# Nanobody substitutions at an interface with ribosomal protein uL18

The target is large ribosomal subunit protein uL18: MKPSPKKLYLQSRKRYFKGITGTSAKLRLSVFRSHKHIYAQLIDDEKAQTLAAASSLNQELRTKRINGLVPKEVAFCVGKNLGRVGANLGIKHAVFDRGNKPYHGRIQRLAEGAREAGLTF

The starting nanobody, numbered sequentially rather than by an antibody scheme: QVQLVESGGGVVQPGRSLRLSCAASGFTVSDNYMGWYRQAPGKQRELVASILGRSGRIYYADSVKGRFTISRDNSKNTMYLQMNSLKPEDTAVYYCAKINVVPYFGATFVWGQGTQVTVSS

Predicted starting complex, target first:
Amino acid sequence: MKPSPKKLYLQSRKRYFKGITGTSAKLRLSVFRSHKHIYAQLIDDEKAQTLAAASSLNQELRTKRINGLVPKEVAFCVGKNLGRVGANLGIKHAVFDRGNKPYHGRIQRLAEGAREAGLTF
Amino acid sequence: QVQLVESGGGVVQPGRSLRLSCAASGFTVSDNYMGWYRQAPGKQRELVASILGRSGRIYYADSVKGRFTISRDNSKNTMYLQMNSLKPEDTAVYYCAKINVVPYFGATFVWGQGTQVTVSS
């Protein structure tokens, strides 16, 4: 479930979480987690452009989830898929944007998958 | 139909320069993700440089950064690779590619036939 628009607005306005900004040299690896799915993007904040994206909505990952692959391992695969697309484009360096979520569970596993595919952050 | 034709390869001495060209038809180079790749004998094909979409974001492999320059000329619908300070390690078949990134799904490629670059005394 996505955060409410009010919650997102308050987070951006209160400065409790200084926003992580990517550059063209170190893209922002942005992670969003809902109850059922996890999403990741490589974002060039200087050009306001998403260069690559991966999610657990991918057909193969949905099939693996139905066949028993646990959510943490689905997240690892999402990270790996993102890193592979990044590598094919020449993207090597990122800054990890976990938002206000702890570095744990599915978020941590996604990061580990992206690193295994060659992203440095 | 989409077509990519590389030219400009040859045999040169170390320290010299070559300019590769990739003439494209069937699509607009400046609207698409484009890249130069190379494959040395017995090795996997690797990214050399990419230039991505209308924004023109450029990436280089570490091994060529500072020596190679990717560019494009929209009036000729052509992408170029200027290769300076060539080394024997740059010997490979060089391919240009149109890179199709499908959000959340991955990347597919349309390849040219390749042009040989040989750097030797």
């Amino acid at each position: 479930m996505k955060p409410s628009p009010k919650k997102l607005y308050l987070q951006s306005r209160k400065r409790y979480f200084k926003g992580i900004t990517g550059t063209s040299a170190k893209l922002r690896l942005s992670v969003f987690r809902s109850h059922k799915h996890i999403y990741a993007q490589l974002i060039d904040d200087e050009k306001a452009q998403t260069l690559a994206a991966a999610s657990s909505l991918n057909q193969e990952l949905r099939t693996k989830r139905i066949n028993g692959l646990v959510p943490k391992e689905v997240a690892f695969c999402v990270g790996k898929n993102l890193g592979r697309v990044g590598a094919n484009l020449g993207i090597k360096h990122a800054v990890f944007d976990r938002g206000n979520k702890p570095y744990h569970g599915r978020i941590q596993r996604l990061a580990e998958g992206a690193r295994e595919a060659g992203l440095t952050f | 139909q989409v077509q990519l034709v590389e030219s400009g390869g040859g045999v040169v001495q170390p320290g010299r320069s070559l300019r590769l060209s990739c003439a494209a038809s069937g699509f607009t180079v400046s609207d698409n993700y484009m890249g130069w790749y190379r494959q040395a004998p017995g090795k996997q094909r690797e990214l050399v440089a990419s230039i991505l979409g209308r924004s023109g974001r450029i990436y280089y492999a570490d091994s060529v950064k500072g020596r190679f320059t990717i560019s494009r000329d929209n009036s000729k619908n052509t992408m170029y690779l200027q290769m300076n300070s060539l080394k024997p390690e740059d010997t490979a078949v060089y391919y240009c590619a149109k890179i199709n990134v499908v959000p959340y799904f991955g990347a597919t490629f349309v390849w040219g036939q390749g042009t040989q670059v040989t750097v030797s005394s």

Every structure and effect here is computed rather than measured, with each outcome drawn from a comparison of predicted interfaces.

## The CDR2 edge

The first step is R57E, at a CDR2 arginine that rests against target Ser24 and Lys47. The substitution likely disfavors complex formation, and by a wide margin. The variant cannot be placed reliably on the target, so there are no new contacts to read. Target Asp44 lies nearby, and a plausible inference is that this spot suits a positive charge much better than a negative one.

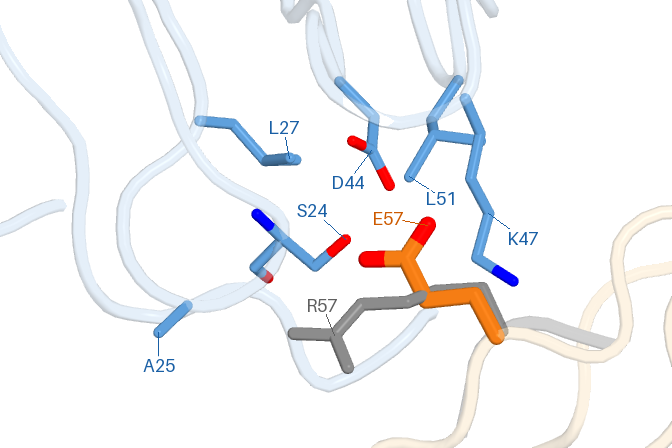
R57E laid onto the earlier pose, with the old side chain in gray, the new one in orange, and target residues including Ser24, Asp44 and Lys47 in blue. Only one of the repeated predictions is pictured each time, with dashes for its possible hydrogen bonds; only those that persist from model to model count as bonds in the text.

R57Y replaces the same arginine, against target Ser24 and Lys47, with a neutral aromatic ring. The predicted verdict is reduced binding relative to the start, which remains the current lead. Again no dependable pose emerges. Taken together, the two variants suggest that removing the charge costs something and reversing it costs more.

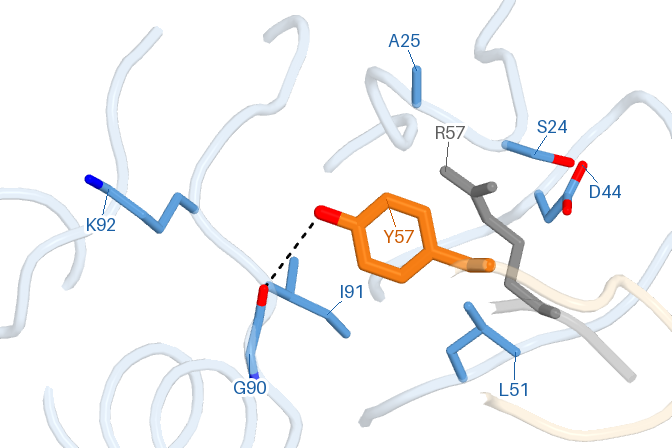
R57Y, with target residues including Ser24, Asp44, Leu51 and Ile91.

## CDR3 along the target helix

A107K puts a long, basic side chain where binder Ala107 only grazes Val85 in a target helix. This one is flagged as probably far looser than the current lead. Its placement is too uncertain to interpret, though repulsion from neighboring target Arg84 is a reasonable guess at the cause.

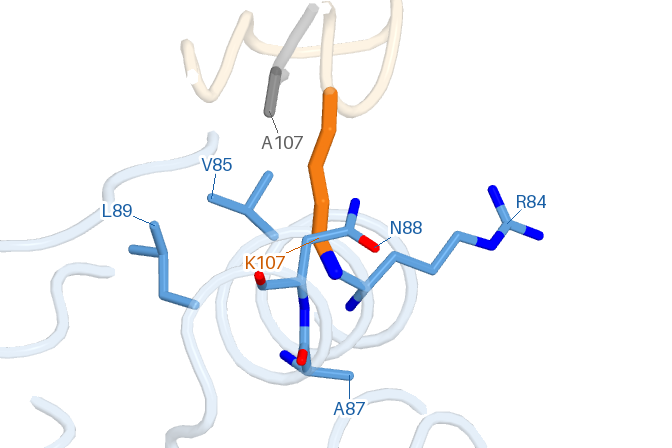
A107K laid onto the earlier pose, with target residues including Arg84, Val85 and Asn88.

A107E gives the same alanine, at the fringe of target Val85, a long acidic side chain. The variant is computed to be beneficial and becomes the current lead. Glu107 forms a salt bridge with target Arg84, lies against Val85 and Asn88, and hydrogen-bonds to Asn88. Charge complementarity would explain why glutamate and lysine go opposite ways.

Other contacts adjust too. Binder Ser55 gains target Lys47, binder Arg57 trades Ser24 for Leu27, binder Tyr59 trades Ile91 for Lys92, and binder Leu47 leaves Gly90.

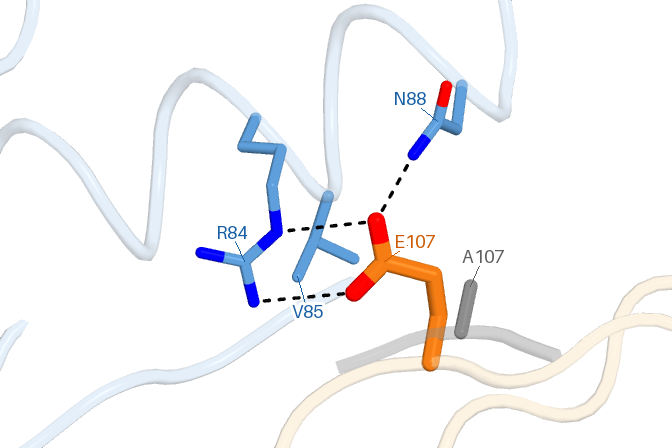
A107E, with target Arg84, Val85 and Asn88.

F105G removes a CDR3 phenyl ring that makes only glancing contact with target Ala53 and Asn58. It likely favors complex formation, and is carried forward alongside A107E. Gly105 just brushes target Ala53, while binder Glu107 loses its packing against Asn88 but keeps the hydrogen bond. These contacts do not explain the gain; perhaps glycine lets the loop adopt a more comfortable backbone conformation.

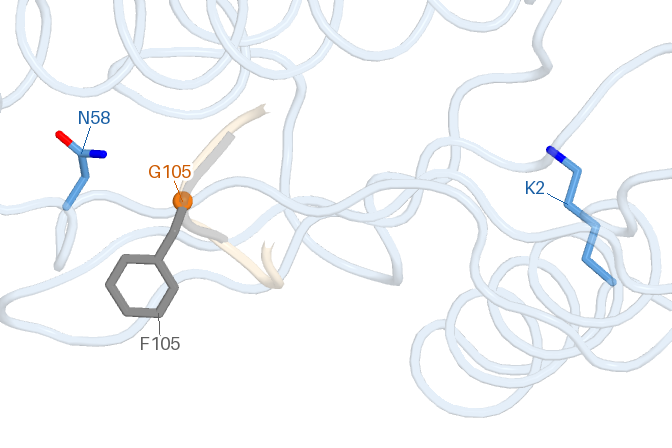
F105G, with target Lys2 and Asn58.

## The CDR2 and CDR3 flanks

R57Y now comes up in the F105G+A107E background, where binder Arg57 hydrogen-bonds to the backbone of target Ser24 and leans on Leu27. The verdict from the prediction is sharply reduced binding. This time there is a pose to inspect: Tyr57 settles against target Leu51 and Ile91, and binder Glu107 regains its packing with Asn88. The new hydrophobic contacts apparently cannot make up for arginine's charge and hydrogen bonding.

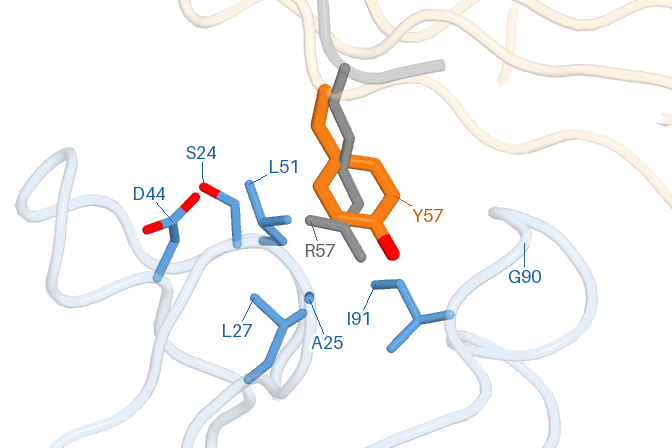
R57Y, with target residues including Ser24, Leu27, Leu51 and Ile91.

Y104R changes a CDR3 tyrosine that lies across target Tyr39, Ala53, Ala54 and Ser55 and shares a main-chain hydrogen bond with Ala53. It is flagged as probably looser than the current lead. Arg104 pairs its backbone with target Ser55 instead and contacts target Leu57 and Asn58. It also comes close to target Arg62, and that meeting of like charges may account for the loss.

Elsewhere, binder Tyr33 gains a hydrogen bond to the target Leu51 backbone, and binder Arg57 exchanges Leu27 for Ser24 packing and a salt bridge with Asp44. Binder Ser55 loses target Lys47.

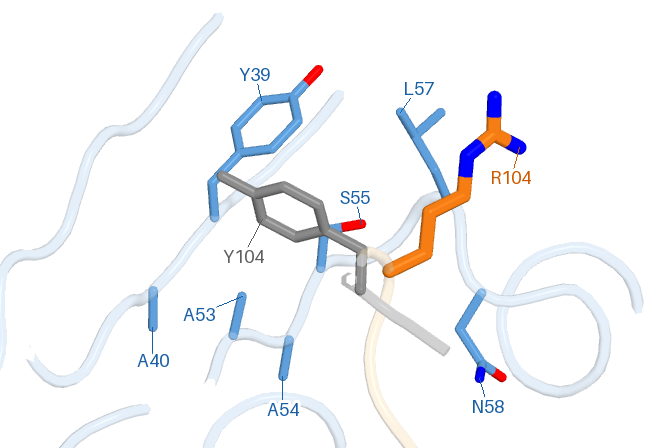
Y104R, with target residues including Tyr39, Ala53, Ser55, Leu57 and Asn58.

E107D takes one methylene out of the binder glutamate that engages target Arg84, Val85 and Asn88. The computed effect is strongly detrimental, so Glu107 stays. No trustworthy pose is found. Because the charge is unchanged, the likely issue is reach: aspartate may be too short to serve Arg84 and Asn88 together.

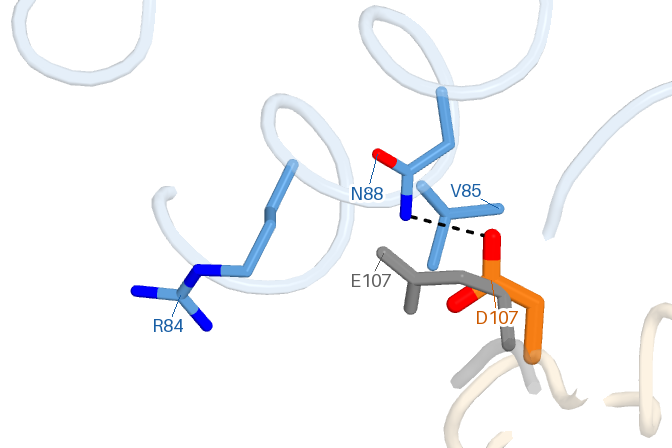
E107D, with target Arg84, Val85 and Asn88.

V102Y enlarges a CDR3 valine that scarcely meets target Ala53. The substitution likely favors complex formation, and the current lead becomes V102Y+F105G+A107E. Tyr102 itself makes no more contact than the valine does, so the benefit is probably indirect, perhaps through the shape of the loop.

Binder Tyr33 now packs against target Leu51 and hydrogen-bonds to its backbone, and binder Ser55 hydrogen-bonds to Gln49. Meanwhile binder Tyr104 gives up target Tyr39 and Ala53, including the main-chain bond to the latter.

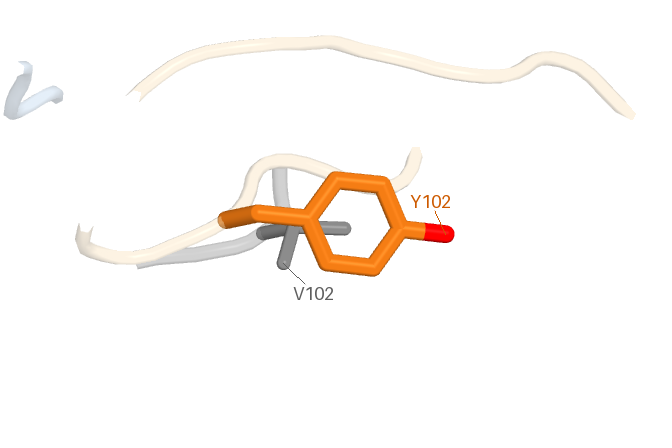
V102Y, with no target residue close enough to be drawn.

Y104N puts a small amide in place of the binder tyrosine, which by now pairs its backbone with target Ser55 and rests on target Leu57 and Asn58. The predicted verdict is essentially unchanged binding, and the current lead keeps its tyrosine. Asn104 preserves those contacts and adds another hydrogen bond to target Ser55. The ring therefore seems dispensable in this arrangement. Arginine occupies much the same site in the earlier step, which supports charge as its problem.

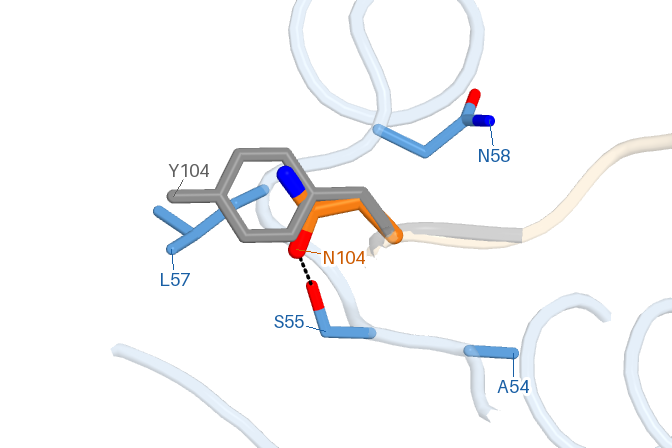
Y104N, with target Ala54, Ser55, Leu57 and Asn58.

Y59G strips the side chain from a CDR2 tyrosine that hydrogen-bonds to the backbone of target Ser24 and covers Gly90 and Ile91. It is probably indistinguishable from the current lead, and is not carried forward. Gly59 retains only a faint contact with target Gly90, but the backbone of binder Tyr60 gains a hydrogen bond to target Lys92. That bond may compensate, or the ring may simply contribute less than its contacts suggest.

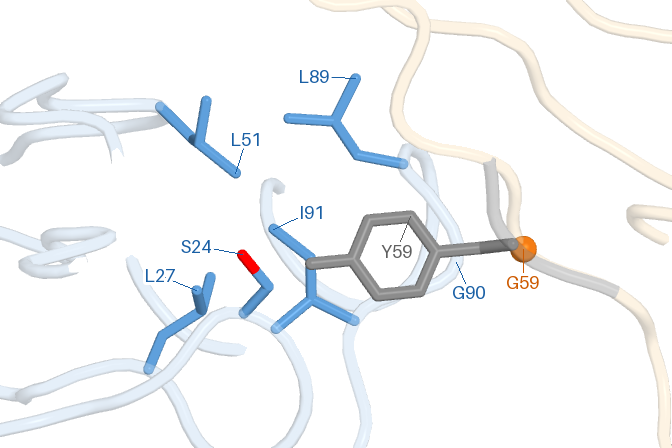
Y59G, with target residues including Ser24, Gly90 and Ile91.

## Around target Leu89 and the neighboring strand

Y33I alters a CDR1 tyrosine that touches target Leu51 and Leu89 and hydrogen-bonds to the Leu51 backbone. The variant is computed to be detrimental. Ile33 still reaches both leucines, but the hydrogen bond is gone and the pose shifts. The tyrosine plausibly helps hold the binder in register, which a purely aliphatic side chain does less well.

In the shifted pose, binder Leu52 moves from target Leu89 to Leu51, binder Leu47 picks up Leu89, and binder Val101 leaves Val85. Target Gln49 hydrogen-bonds to the backbone of binder Asp31 in place of binder Ser55.

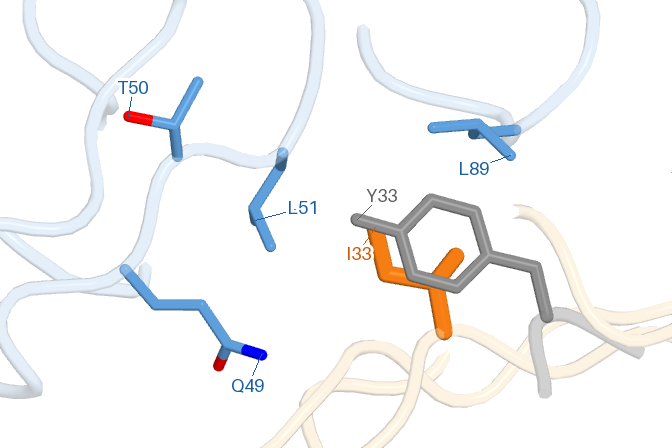
Y33I, with target Gln49, Thr50, Leu51 and Leu89.

L52R introduces a charge where CDR2 Leu52 sits against target Leu89. It likely disfavors complex formation to a large degree. The prediction settles on no reliable arrangement, but a bulky guanidinium group would presumably be costly to accommodate at a leucine-to-leucine contact.

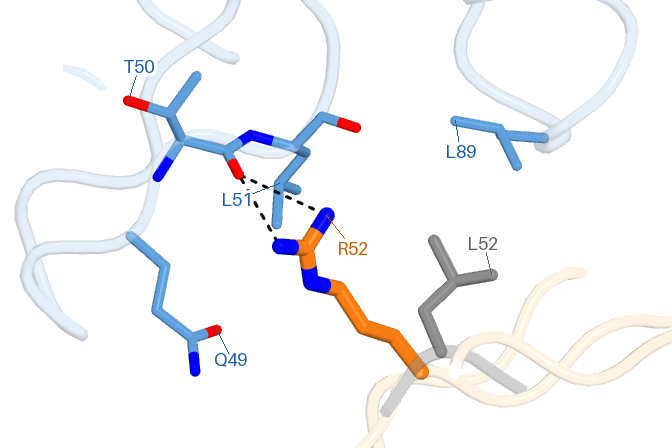
L52R, with target Gln49, Thr50, Leu51 and Leu89.

P103W places a large indole at a CDR3 proline that only skims target Ala53 and Ala54. The modelled verdict is about the same binding, so the proline stays. Trp103 touches those two alanines just as lightly, while binder Leu47 gains a contact with target Leu89. The position seems peripheral enough to accept bulk without profiting from it.

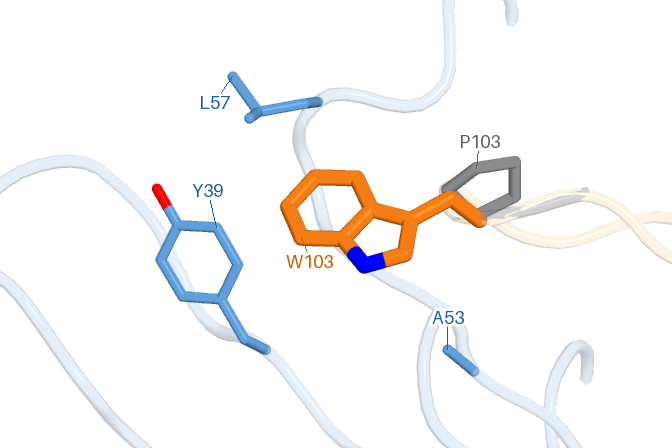
P103W, with target Tyr39, Ala53 and Leu57.

L52N exchanges the binder leucine on target Leu89 for a neutral, polar residue of similar shape. It is flagged as probably much looser than the current lead. Asn52 loses Leu89 and hardly reaches target Leu51, and binder Ser55 comes away from Lys47. With both arginine and asparagine faring so poorly, the likely common cause is the loss of hydrophobic packing.

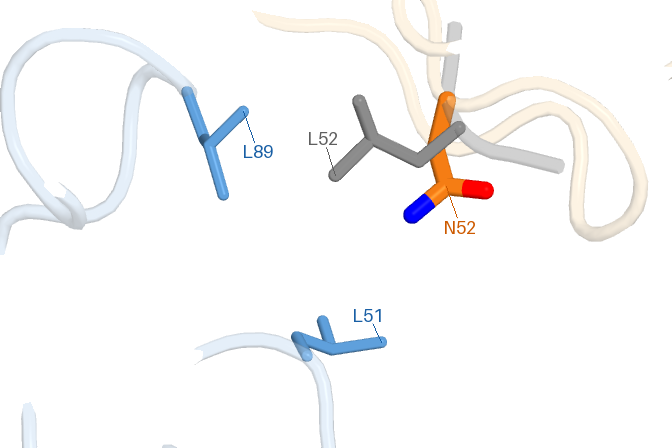
L52N, with target Leu51 and Leu89.

I99T makes CDR3 Ile99, another partner of target Leu89, smaller and more polar while keeping its beta branch. The computed effect is heavily detrimental, and the current lead is retained. Thr99 keeps only marginal contact with Leu89, and binder Tyr104 loses target Asn58. Threonine probably offers too little nonpolar surface to cover the leucine.

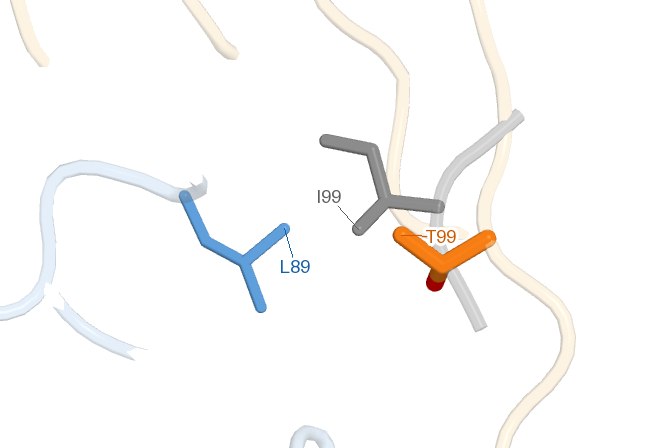
I99T, with the earlier binder laid onto the new pose beside target Leu89.

## The interface as a whole

The best design of the series is V102Y+F105G+A107E, with a confidently modelled interface and predicted binding far better than that of the start.

Its sequence is: QVQLVESGGGVVQPGRSLRLSCAASGFTVSDNYMGWYRQAPGKQRELVASILGRSGRIYYADSVKGRFTISRDNSKNTMYLQMNSLKPEDTAVYYCAKINVYPYGGETFVWGQGTQVTVSS

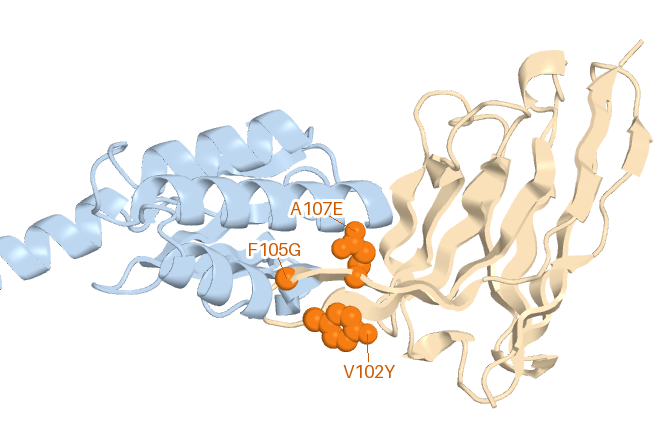
The whole final complex, with the target in pale blue, the binder in pale orange, and the side chains that differ from the start as orange spheres.

The predictions favor a binder that surrounds target Leu89 with nonpolar side chains, here Tyr33, Leu52, Ile99 and Val101. Positions 52 and 99 are best kept hydrophobic, as every polar replacement tried carries a large predicted cost. At binder position 33, tyrosine is preferred to isoleucine, probably because it also hydrogen-bonds to the target Leu51 backbone.

Around that center, they favor long side chains of complementary charge. Binder position 107 does best with glutamate, reaching target Arg84 and Asn88, and position 57 with arginine, which in the final model bonds to target Ser24 and Asp44 despite nearby Lys47. Lysine or aspartate at 107 and glutamate or tyrosine at 57 are to be avoided. Binder Tyr37, Ser50 and Asp62 add polar contacts to target Asn88, Leu89 and Lys92 respectively, though no step tests them.

Along the target strand, the backbone appears to matter more than side-chain bulk, with binder Tyr104 and Gly105 making main-chain bonds to target Ser55 and Ala53. The predictions favor glycine at 105 and tyrosine at 102, and accept tyrosine or asparagine at 104 while disfavoring arginine. Binder positions 59 and 103 look the most permissive, each on the evidence of a single substitution.